# Side-chain changes in a nanobody against methionine aminopeptidase

The target is methionine aminopeptidase from Chloroflexota.

Target sequence: MIGLNRPKGINIKNDIELNYLRQSGKMLKSVKKIIKKYIAEGITTKELDYIAEKEILDLGGKPGFKGLYGFPGTICSSFNEEIVHGIPSDRKITDGDIISIDCGVIYEDFNTDSAFTLGIGNIPAKTSKLIKTTLNSLHLGIKEAIPNNHIGHIGHAVETYSTNNGFSVVKEYVGHGIGKNLHEDPQIPNYGIKSSGPKIIEGMALAIEPMLIEGDEQTKIDNDGWTVKTKDGTMSAHFEDTIIITNSGNEIIT

Starting nanobody, numbered sequentially along the chain rather than by an antibody scheme: EVQLLESGGGEVQPGGSLRLSCAASGFTFSKYMMHWYRQAPGKQREWVSTILRNGRTYYASSVKGRFTISRDNAKNTLYLQMSSLRAEDTAVYYCAKTLGMGPSLNDEVQWGQGTLVTVKP

In silico complex, binder last:
């Protein structure tokens, strides 16, 4: 279900629903692995999009993003200053690019969502640090996503680590609950105050997605109507994983 | 305070036409993607159409070729021109806004009353 409106309250998943989420996440792991295998200089993002869609369909899943508000791609492919929602195109990956790939899979009506950023060939040291910092911030955010913590713990960990390493967090766009709808409550900002926001409870499914910028936090929408870019043109990195909250912590399913 | 107020619904015969309006206030209308949704009795809300901030339009397969979404940024108003209406189009129609494809802080959408479209059998 593509969901513009978020349902009131946070959906707690039962064991059957959690197993569908795990299966969806396993498919998405396979899809990410094959996309990473084909990322190289000279490939177009349309070719990566085709590879992703074919793998999803061969596994028995459905593309999570294709057709969302009419979005044309199975993946989002965002280069350099493009933060999220880049459209797959004839643009070829070249030396010095960084590329963020975001993908979703639906299995038995359950969504998982995940993204990664890779640098291609020779990239500046600061940009390599941006990519590493963004990934580490995701892991620190996930570490806070345990029963009895609050959503604000997640964003606080992401923001603190990221700003201490000299990067801005994107504030306008947020992580989210996930399930039968791609986007459910709660919203999960990439900033926050410890112990603020909803309490984290076993059976929640969450997509945590830090988006960091080398420069200022401000964003803009590209003329294509989909792509979100840094306003100042500096580089951006995006990582995302879907997790489920267990009785003792969490499980990364993507 | 964000407000999205739908109007223009009513009863029509099969093959008829209606124009729905959505008056928007409390946000910068031109910065947002705008959407129409509908909900038939006993069914889940379904996406009908989207217009991007650059004016590009998208439609669910069930309405493509019969419905036209448009926007007037000067009047902060979204429209849905419906033609060749069918019994299956009977629903309450809602408008909505998003900043982009993914969730944003300003995407907290409250479904209003909507506007009822009834296509007689």
């Amino acid at each position: 279900m593509i969901g513009l409106n978020r349902p009131k309250g946070i959906n707690i998943k039962n064991d059957i629903e959690l197993n569908y989420l795990r299966q969806s996440g396993k498919m998405l792991k396979s899809v990410k692995k094959i996309i990473k295998k084909y990322i190289a200089e000279g490939i177009t993002t349309k070719e990566l999009d085709y590879i992703a869609e074919k793998e999803i369909l061969d596994l028995g899943g459905k593309p999570g993003f294709k057709g969302l508000y009419g979005f044309p791609g199975t993946i989002c492919s965002s280069f350099n200053e493009e933060i999220v929602h880049g459209i797959p195109s004839d643009r070829k990956i070249t030396d010095g690019d960084i590329i963020s790939i975001d993908c979703g899979v639906i299995y038995e009506d359950f969504n998982t969502d995940s993204a990664f950023t890779l640098g291609i060939g020779n990239i500046p040291a600061k940009t390599s640090k941006l990519i590493k910092t963004t990934l580490n911030s995701l892991h620190l955010g996930i570490k806070e996503a345990i029963p009895n913590n609050h959503i604000g713990h997640i964003g606080h960990a992401v923001e603190t680590y990221s700003t201490n390493n000299g990067f801005s967090v994107v504030k306008e766009y947020v992580g989210h609950g996930i399930g039968k709808n791609l986007h459910e409550d709660p919203q999960i900002p990439n900033y926050g105050i410890k112990s603020s926001g909803p309490k984290i409870i076993e059976g929640m499914a969450l997509a945590i997605e830090p988006m960091l910028i080398e420069g200022d936090e401000q964003t803009k929408i590209d003329n294509d109507g989909w792509t979100v870019k840094t306003k100042d043109g500096t580089m951006s990195a995006h990582f995302e994983d879907t997790i489920i909250i267990t009785n003792s912590g969490n499980e990364i399913i993507t | 305070e964000v407000q999205l107020l739908e109007s223009g619904g009513g009863e029509v015969q099969p093959g008829g036409s209606l124009r729905l309006s959505c008056a928007a206030s409390g946000f910068t209308f031109s910065k947002y993607m705008m959407h129409w949704y509908r909900q038939a009795p006993g069914k889940q809300r379904e996406w009908v159409s989207t217009i991007l901030r650059n004016g590009r339009t998208y439609y669910a397969s069930s309405v493509k070729g019969r419905f036209t979404i448009s926007r007037d940024n000067a009047k902060n108003t979204l429209y849905l021109q419906m033609s060749s209406l069918r019994a299956e189009d009977t629903a309450v129609y809602y408008c909505a806004k998003t900043l982009g494809m993914g969730p944003s802080l300003n995407d907290e959408v409250q479904w209003g009353q909507g506007t009822l479209v009834t296509v007689k059998p």

All structures and shifts in binding described here are computed predictions, and none has been checked by measurement.

## G100E

Is it true that G100E leaves binding to the target unaffected?

No, predicted binding drops sharply. In the starting nanobody, Gly100 of CDR3 only grazes the target's Tyr69. With glutamate there, the complex cannot be modelled reliably, so there are no new contacts to interpret. Glycine takes little room and allows backbone angles that other residues resist, and the loop may depend on either property. The starting sequence remains the working design.

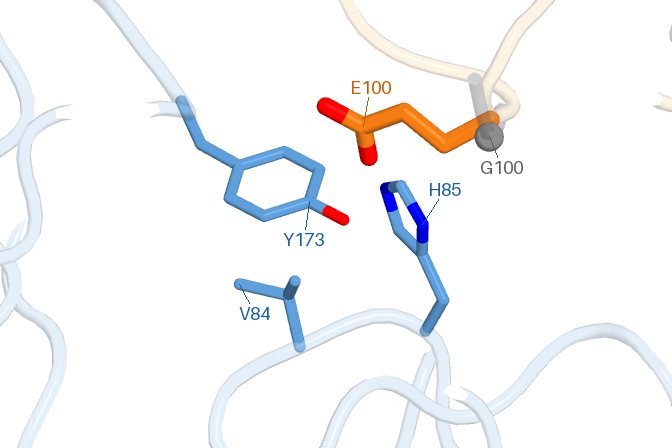
G100E is shown with target residues Val84, His85 and Tyr173, with the old side chain in gray, the new one in orange and the target's residues in blue. These views use one predicted model apiece and draw its polar contacts as dashes; the discussion ignores those that don't recur across predictions.

## Y58H

What impact does Y58H have on the binding strength of this nanobody?

Predicted binding strength increases. Tyr58 in CDR2 rests against the target's Gly70 and Trp226 and forms a hydrogen bond with Trp226. Histidine gives up that bond but keeps both neighbours and adds the target's Tyr69. Elsewhere, the binder loses the hydrogen bonds from its Arg56 to the backbone of target Asp224 and from its Gly102 backbone to target His85.

The smaller ring may fit more closely beside Tyr69, enough to outweigh the lost bonds. Y58H is carried forward into the working design.

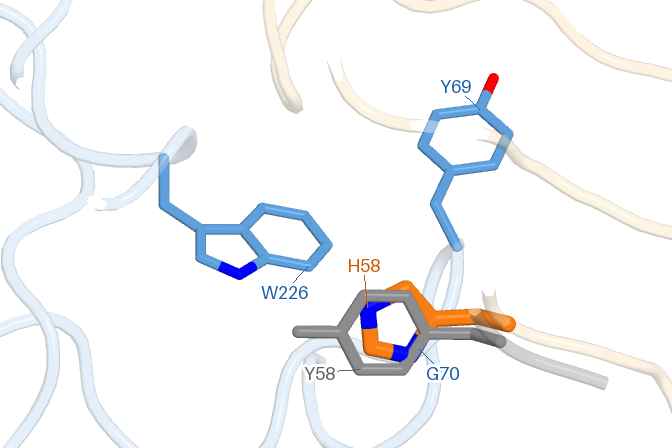
Y58H is shown with target residues Tyr69, Gly70 and Trp226.

## L52G

What binding outcome is expected for L52G relative to the working design?

Binding is expected to be severely impaired. Leu52 in CDR2 lies against the target's Gly225 and Trp226, whereas glycine makes no lasting contact. The binder's Met33 also loses its hold on target Tyr69, although the backbone of binder Gly102 regains its hydrogen bond to target His85.

Removing the leucine side chain probably uncovers part of the tryptophan ring and leaves a gap that one hydrogen bond cannot repay. Leu52 stays.

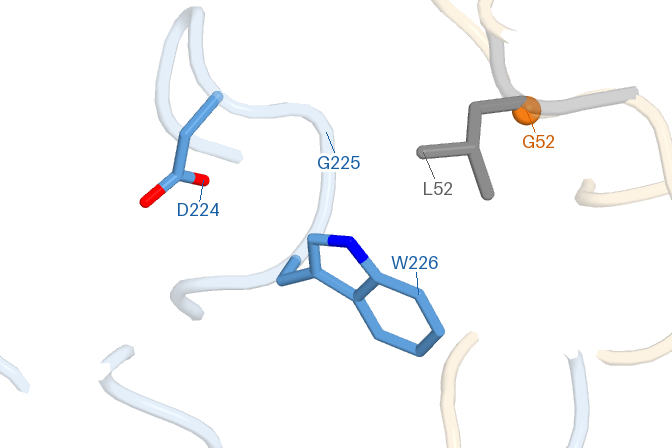
L52G is shown with target residues Asp224, Gly225 and Trp226.

## T50V

Is the T50V variant better than, worse than or the same as the working design at binding the target?

It is predicted to be worse. Threonine and valine at this CDR2 position both sit against the target's Tyr69, so the contacts differ only elsewhere. The binder's Met33 leaves target Tyr69 and its Met101 leaves target Phe65, while its Trp111 picks up target Leu4.

Valine has nearly the shape of threonine, with a methyl group in place of the hydroxyl. That hydroxyl may help arrange the surrounding side chains, although it makes no modelled hydrogen bond to the target. The change is dropped.

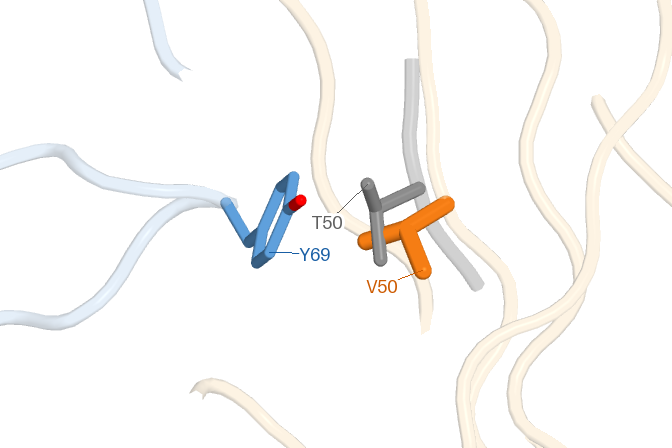
T50V is shown with target residue Tyr69.

## T98L

Would T98L leave binding to the target as it is?

No, modelled binding falls steeply. Thr98 in CDR3 has only a glancing contact with the target's Tyr69, and the leucine variant finds no dependable position on the target. So light a contact does not explain so large a loss. One possibility is that a small polar residue supports the shape of the loop in a way that a longer, nonpolar one cannot. The working design keeps Thr98.

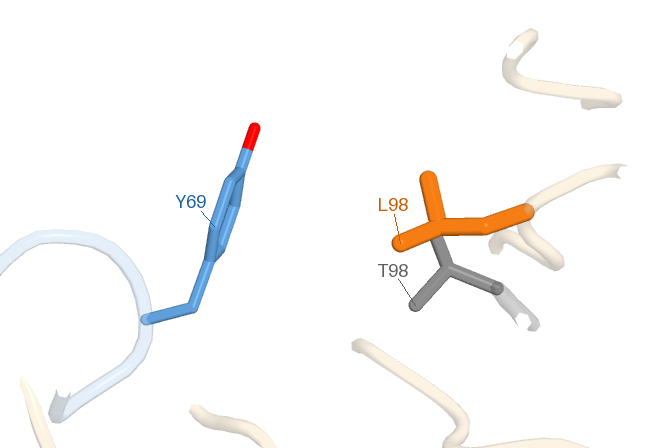
T98L is shown with target residue Tyr69.

## L99G

How does L99G affect binding strength?

Computed binding strength decreases greatly. Leu99 in CDR3 leans on the target's Glu172 and Tyr173, and with glycine in its place no trustworthy bound structure emerges. The change removes a nonpolar side chain suited to a tyrosine neighbour. It also puts a second glycine next to the binder's Gly100, which may make the loop too floppy. Leu99 is retained.

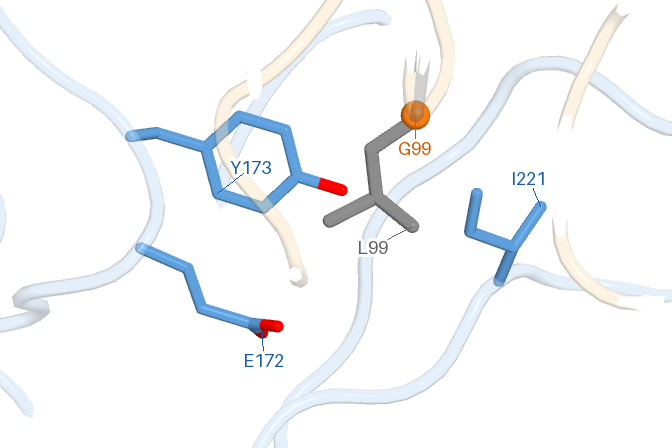
The L99G variant is laid onto the earlier design's pose, with target residues Glu172, Tyr173 and Ile221.

## G100M

How is G100M expected to bind relative to the working design?

It is expected to bind far more weakly. Where the binder's Gly100 merely brushes target Tyr69, methionine reaches the target's His85, Tyr173 and Val228. Next door, the binder's Met101 loses contact with target Phe65.

Added contacts need not mean a better fit. Both a charged and a nonpolar replacement fare badly here, which suggests that the loop needs the small size or backbone freedom of glycine. Gly100 stays.

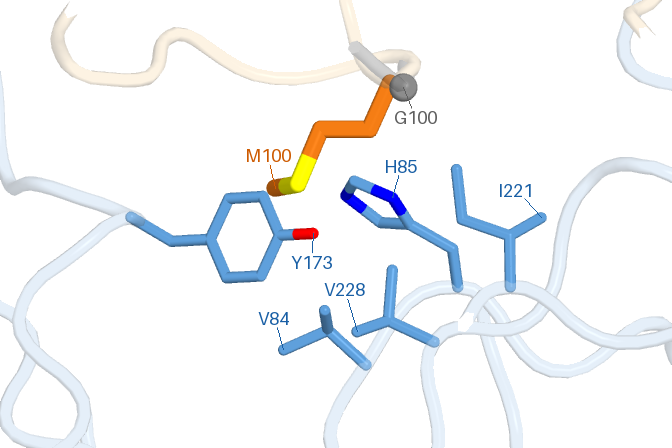
G100M is shown with target residues Val84, His85, Tyr173, Ile221 and Val228.

## L105E

Does the L105E variant bind better than the working design, worse, or about the same?

Its predicted binding is worse. Leu105 in CDR3 nestles against the target's Val174 and Tyr191, and its backbone forms a hydrogen bond with that of target Glu172. Glutamate keeps the backbone bond and the contact with Tyr191, even adding a hydrogen bond to that tyrosine, but it loses Val174.

The new bond probably fails to cover the cost of lost nonpolar packing and of drawing a carboxylate partly out of water. The change is not kept.

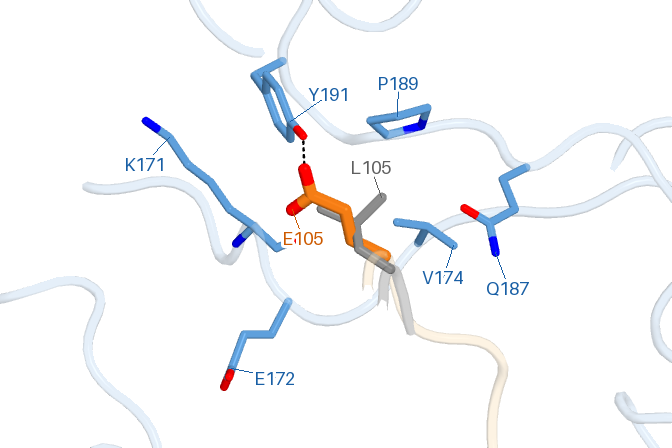
L105E is shown with target residues including Glu172, Val174 and Tyr191.

## T98V

Is it true that T98V makes no difference to binding?

No, predicted binding drops a long way. Valine, like the binder's Thr98, only skims the target's Tyr69, but the nanobody as a whole now sits differently on the target.

Because valine is about as large as threonine, bulk alone cannot account for both this result and that of T98L. Both changes remove the hydroxyl, which may help hold CDR3 in shape, although the contacts with the target do not show this. Thr98 remains.

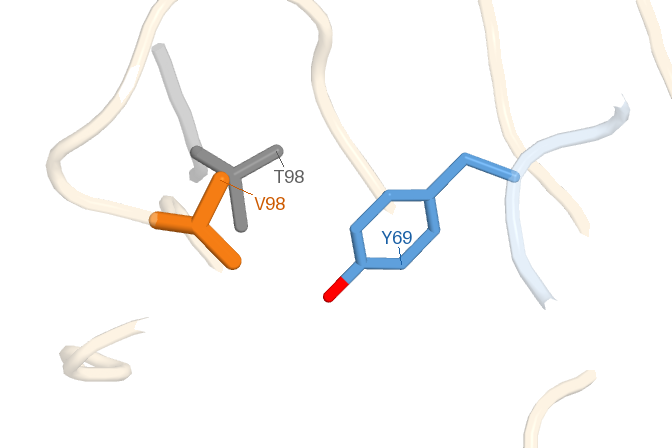
T98V is shown with target residue Tyr69, with the old binder laid onto the new pose.

## L99K

What does L99K do to binding strength?

Modelled binding strength decreases. The binder's Leu99 touches both Glu172 and Tyr173 of the target. Lysine stays against Glu172 and forms a salt bridge with it, but lets go of Tyr173. The binder's Arg56 also recovers its hydrogen bond to the backbone of target Asp224.

Salt bridges compete with water and often yield little. Taken with L99G, this suggests that nonpolar contact with Tyr173 is worth more than a matched charge. The working design keeps leucine.

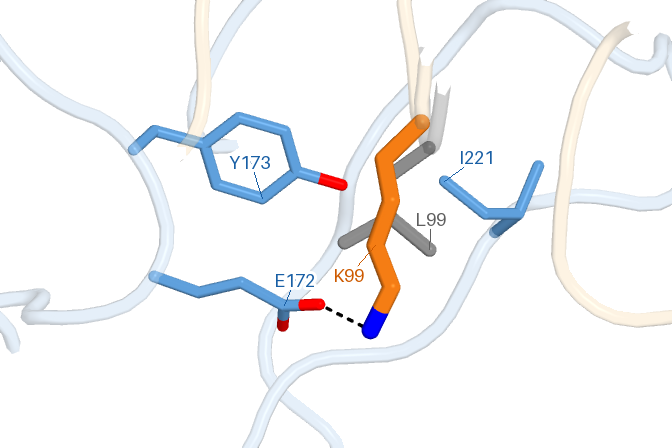
L99K is shown with target residues Glu172, Tyr173 and Ile221.

## R53I

What outcome is expected when R53I is compared with the working design?

Binding is expected to improve. Arg53 in CDR2 lies against the target's Ile221, and isoleucine keeps the same partner. Elsewhere, the binder's Met101 loses contact with target Phe65.

The gain is plausibly a matter of chemistry, since a compact hydrocarbon side chain suits Ile221 better than a long, flexible, charged one. R53I joins Y58H in the working design.

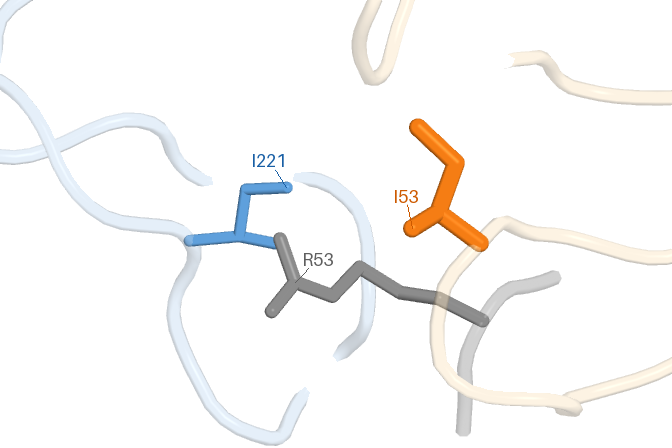
R53I is shown with target residue Ile221.

## T50W

Is the T50W variant a better binder than the working design, a worse one, or its equal?

It is predicted to be much worse. The binder's Thr50 sits against target Tyr69, and the tryptophan variant cannot be placed on the target with any certainty. The large double ring probably has no room among the binder side chains gathered around that tyrosine. Together with T50V, this points to a need for a side chain that is both small and polar. Thr50 stays.

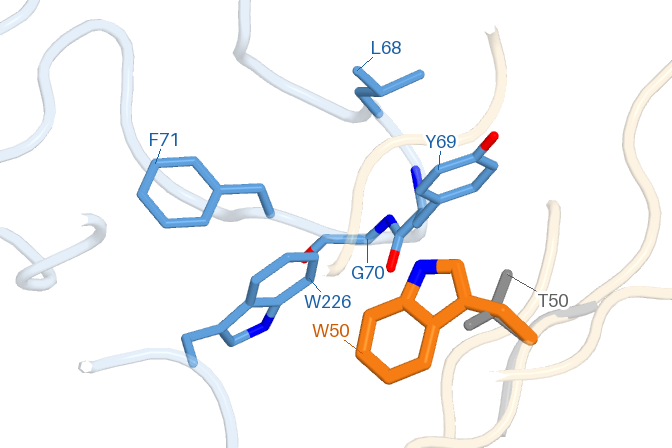
The T50W variant is laid onto the earlier design's pose, with target residues Leu68, Tyr69, Gly70, Phe71 and Trp226.

## P103M

Would P103M leave binding to the target unaffected?

Yes, predicted binding is essentially unchanged. In the working design, Pro103 of CDR3 rests on the target's Ile221 and Trp226, and its backbone forms hydrogen bonds with target His85 and Tyr173. Methionine lies elsewhere, among the target's Arg6, Val174, His176, His183, Glu184 and Gln187, with a backbone-to-backbone hydrogen bond to Val174.

This resembles the site that Pro103 occupies in the starting nanobody. The loop seems to trade one set of contacts for another of similar worth, and the change is not adopted.

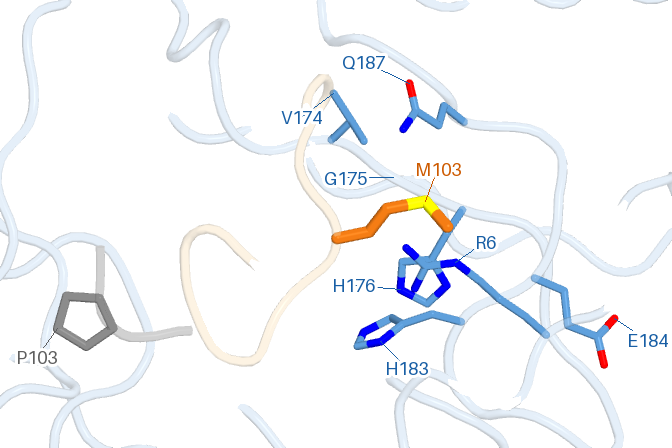
P103M is shown with target residues including Arg6, Val174, His176 and His183, with the old binder laid onto the new pose.

## L52V

What is the impact of L52V on binding strength?

Predicted binding strength decreases sharply. The binder's Leu52 spans target Gly225 and Trp226, whereas the shorter valine reaches only Gly225. Glycine and valine both lose the tryptophan and both fare very poorly, so this position appears to need enough length to reach the ring. Leu52 is kept.

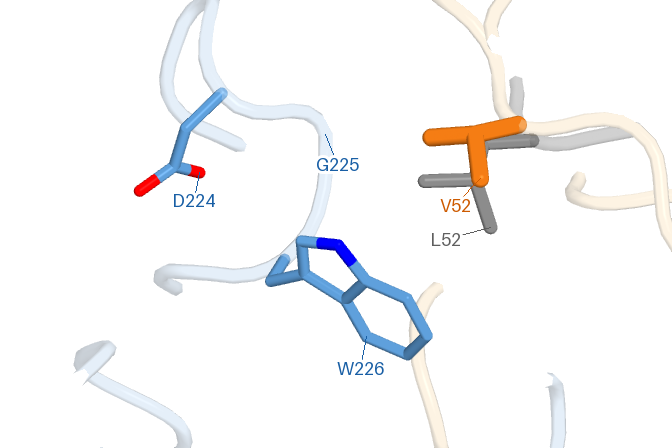
L52V is shown with target residues Asp224, Gly225 and Trp226.

## M33P

How is M33P expected to compare with the working design?

Binding is expected to be greatly impaired. Met33 in CDR1 bridges the target's Tyr69 and Trp226, and the proline variant gives no reliable model of the complex. Proline lacks the reach of methionine, restricts the backbone and removes an amide hydrogen. Lost packing and a distorted backbone are both plausible causes, and this variant cannot separate them. Met33 stays.

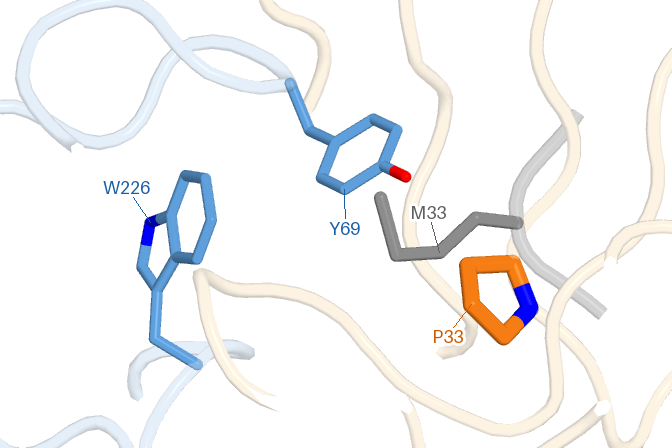
M33P is shown with target residues Tyr69 and Trp226.

## What the target wants from a binder

The best design overall carries Y58H and R53I. It is predicted to bind better than the starting nanobody, and its interface is modelled with confidence.

Final sequence: EVQLLESGGGEVQPGGSLRLSCAASGFTFSKYMMHWYRQAPGKQREWVSTILINGRTHYASSVKGRFTISRDNAKNTLYLQMSSLRAEDTAVYYCAKTLGMGPSLNDEVQWGQGTLVTVKP

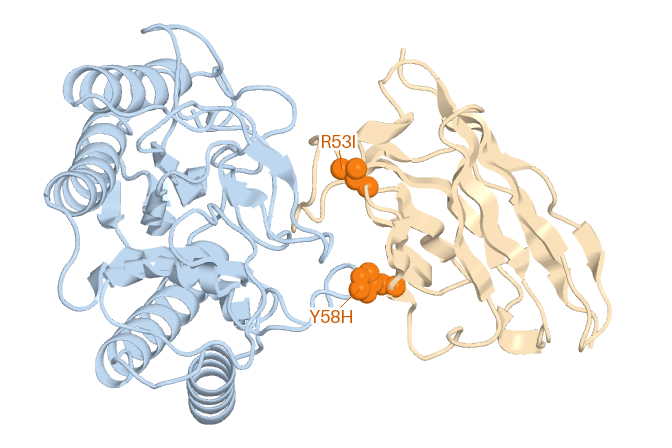
The whole final complex is shown with the target in pale blue, the binder in pale orange and the side chains changed by Y58H and R53I as orange spheres.

The predictions favor a binder that fits closely around the target's Tyr69 and Trp226. The binder's Met33, His35, Trp47, Thr50 and His58 surround Tyr69, while its Met33 and Leu52 cover Trp226. In CDR2, the preferred side chains are a small, polar threonine at 50, a full-length leucine at 52, a nonpolar isoleucine at 53 facing target Ile221, and histidine over tyrosine at 58. The binder's Asn54 and Arg56 add hydrogen bonds to the backbone of target Asn223.

In CDR3, the predictions favor threonine at 98, leucine at 99 and 105, and glycine at 100, while 103 accepts proline or methionine. The loop's exact contacts are less certain because they vary between models. In the final complex, the binder's Leu105 lies among target Phe65, Leu68, Phe71, His85 and Trp226, where its Met101 sits in the starting design, and binder residues 106 to 108 meet the target's stretch from Asn181 to Asp185. Binder positions 98 to 100 are not among the final contacts and may matter mainly by shaping the loop.

The predictions weigh against shortening the binder's Leu52 or Leu99, replacing Thr50 or Thr98 with nonpolar side chains, giving Gly100 a large side chain, or putting proline at 33. They also disfavor trading leucine for lysine at 99 or glutamate at 105, even when the trade brings a new salt bridge or hydrogen bond.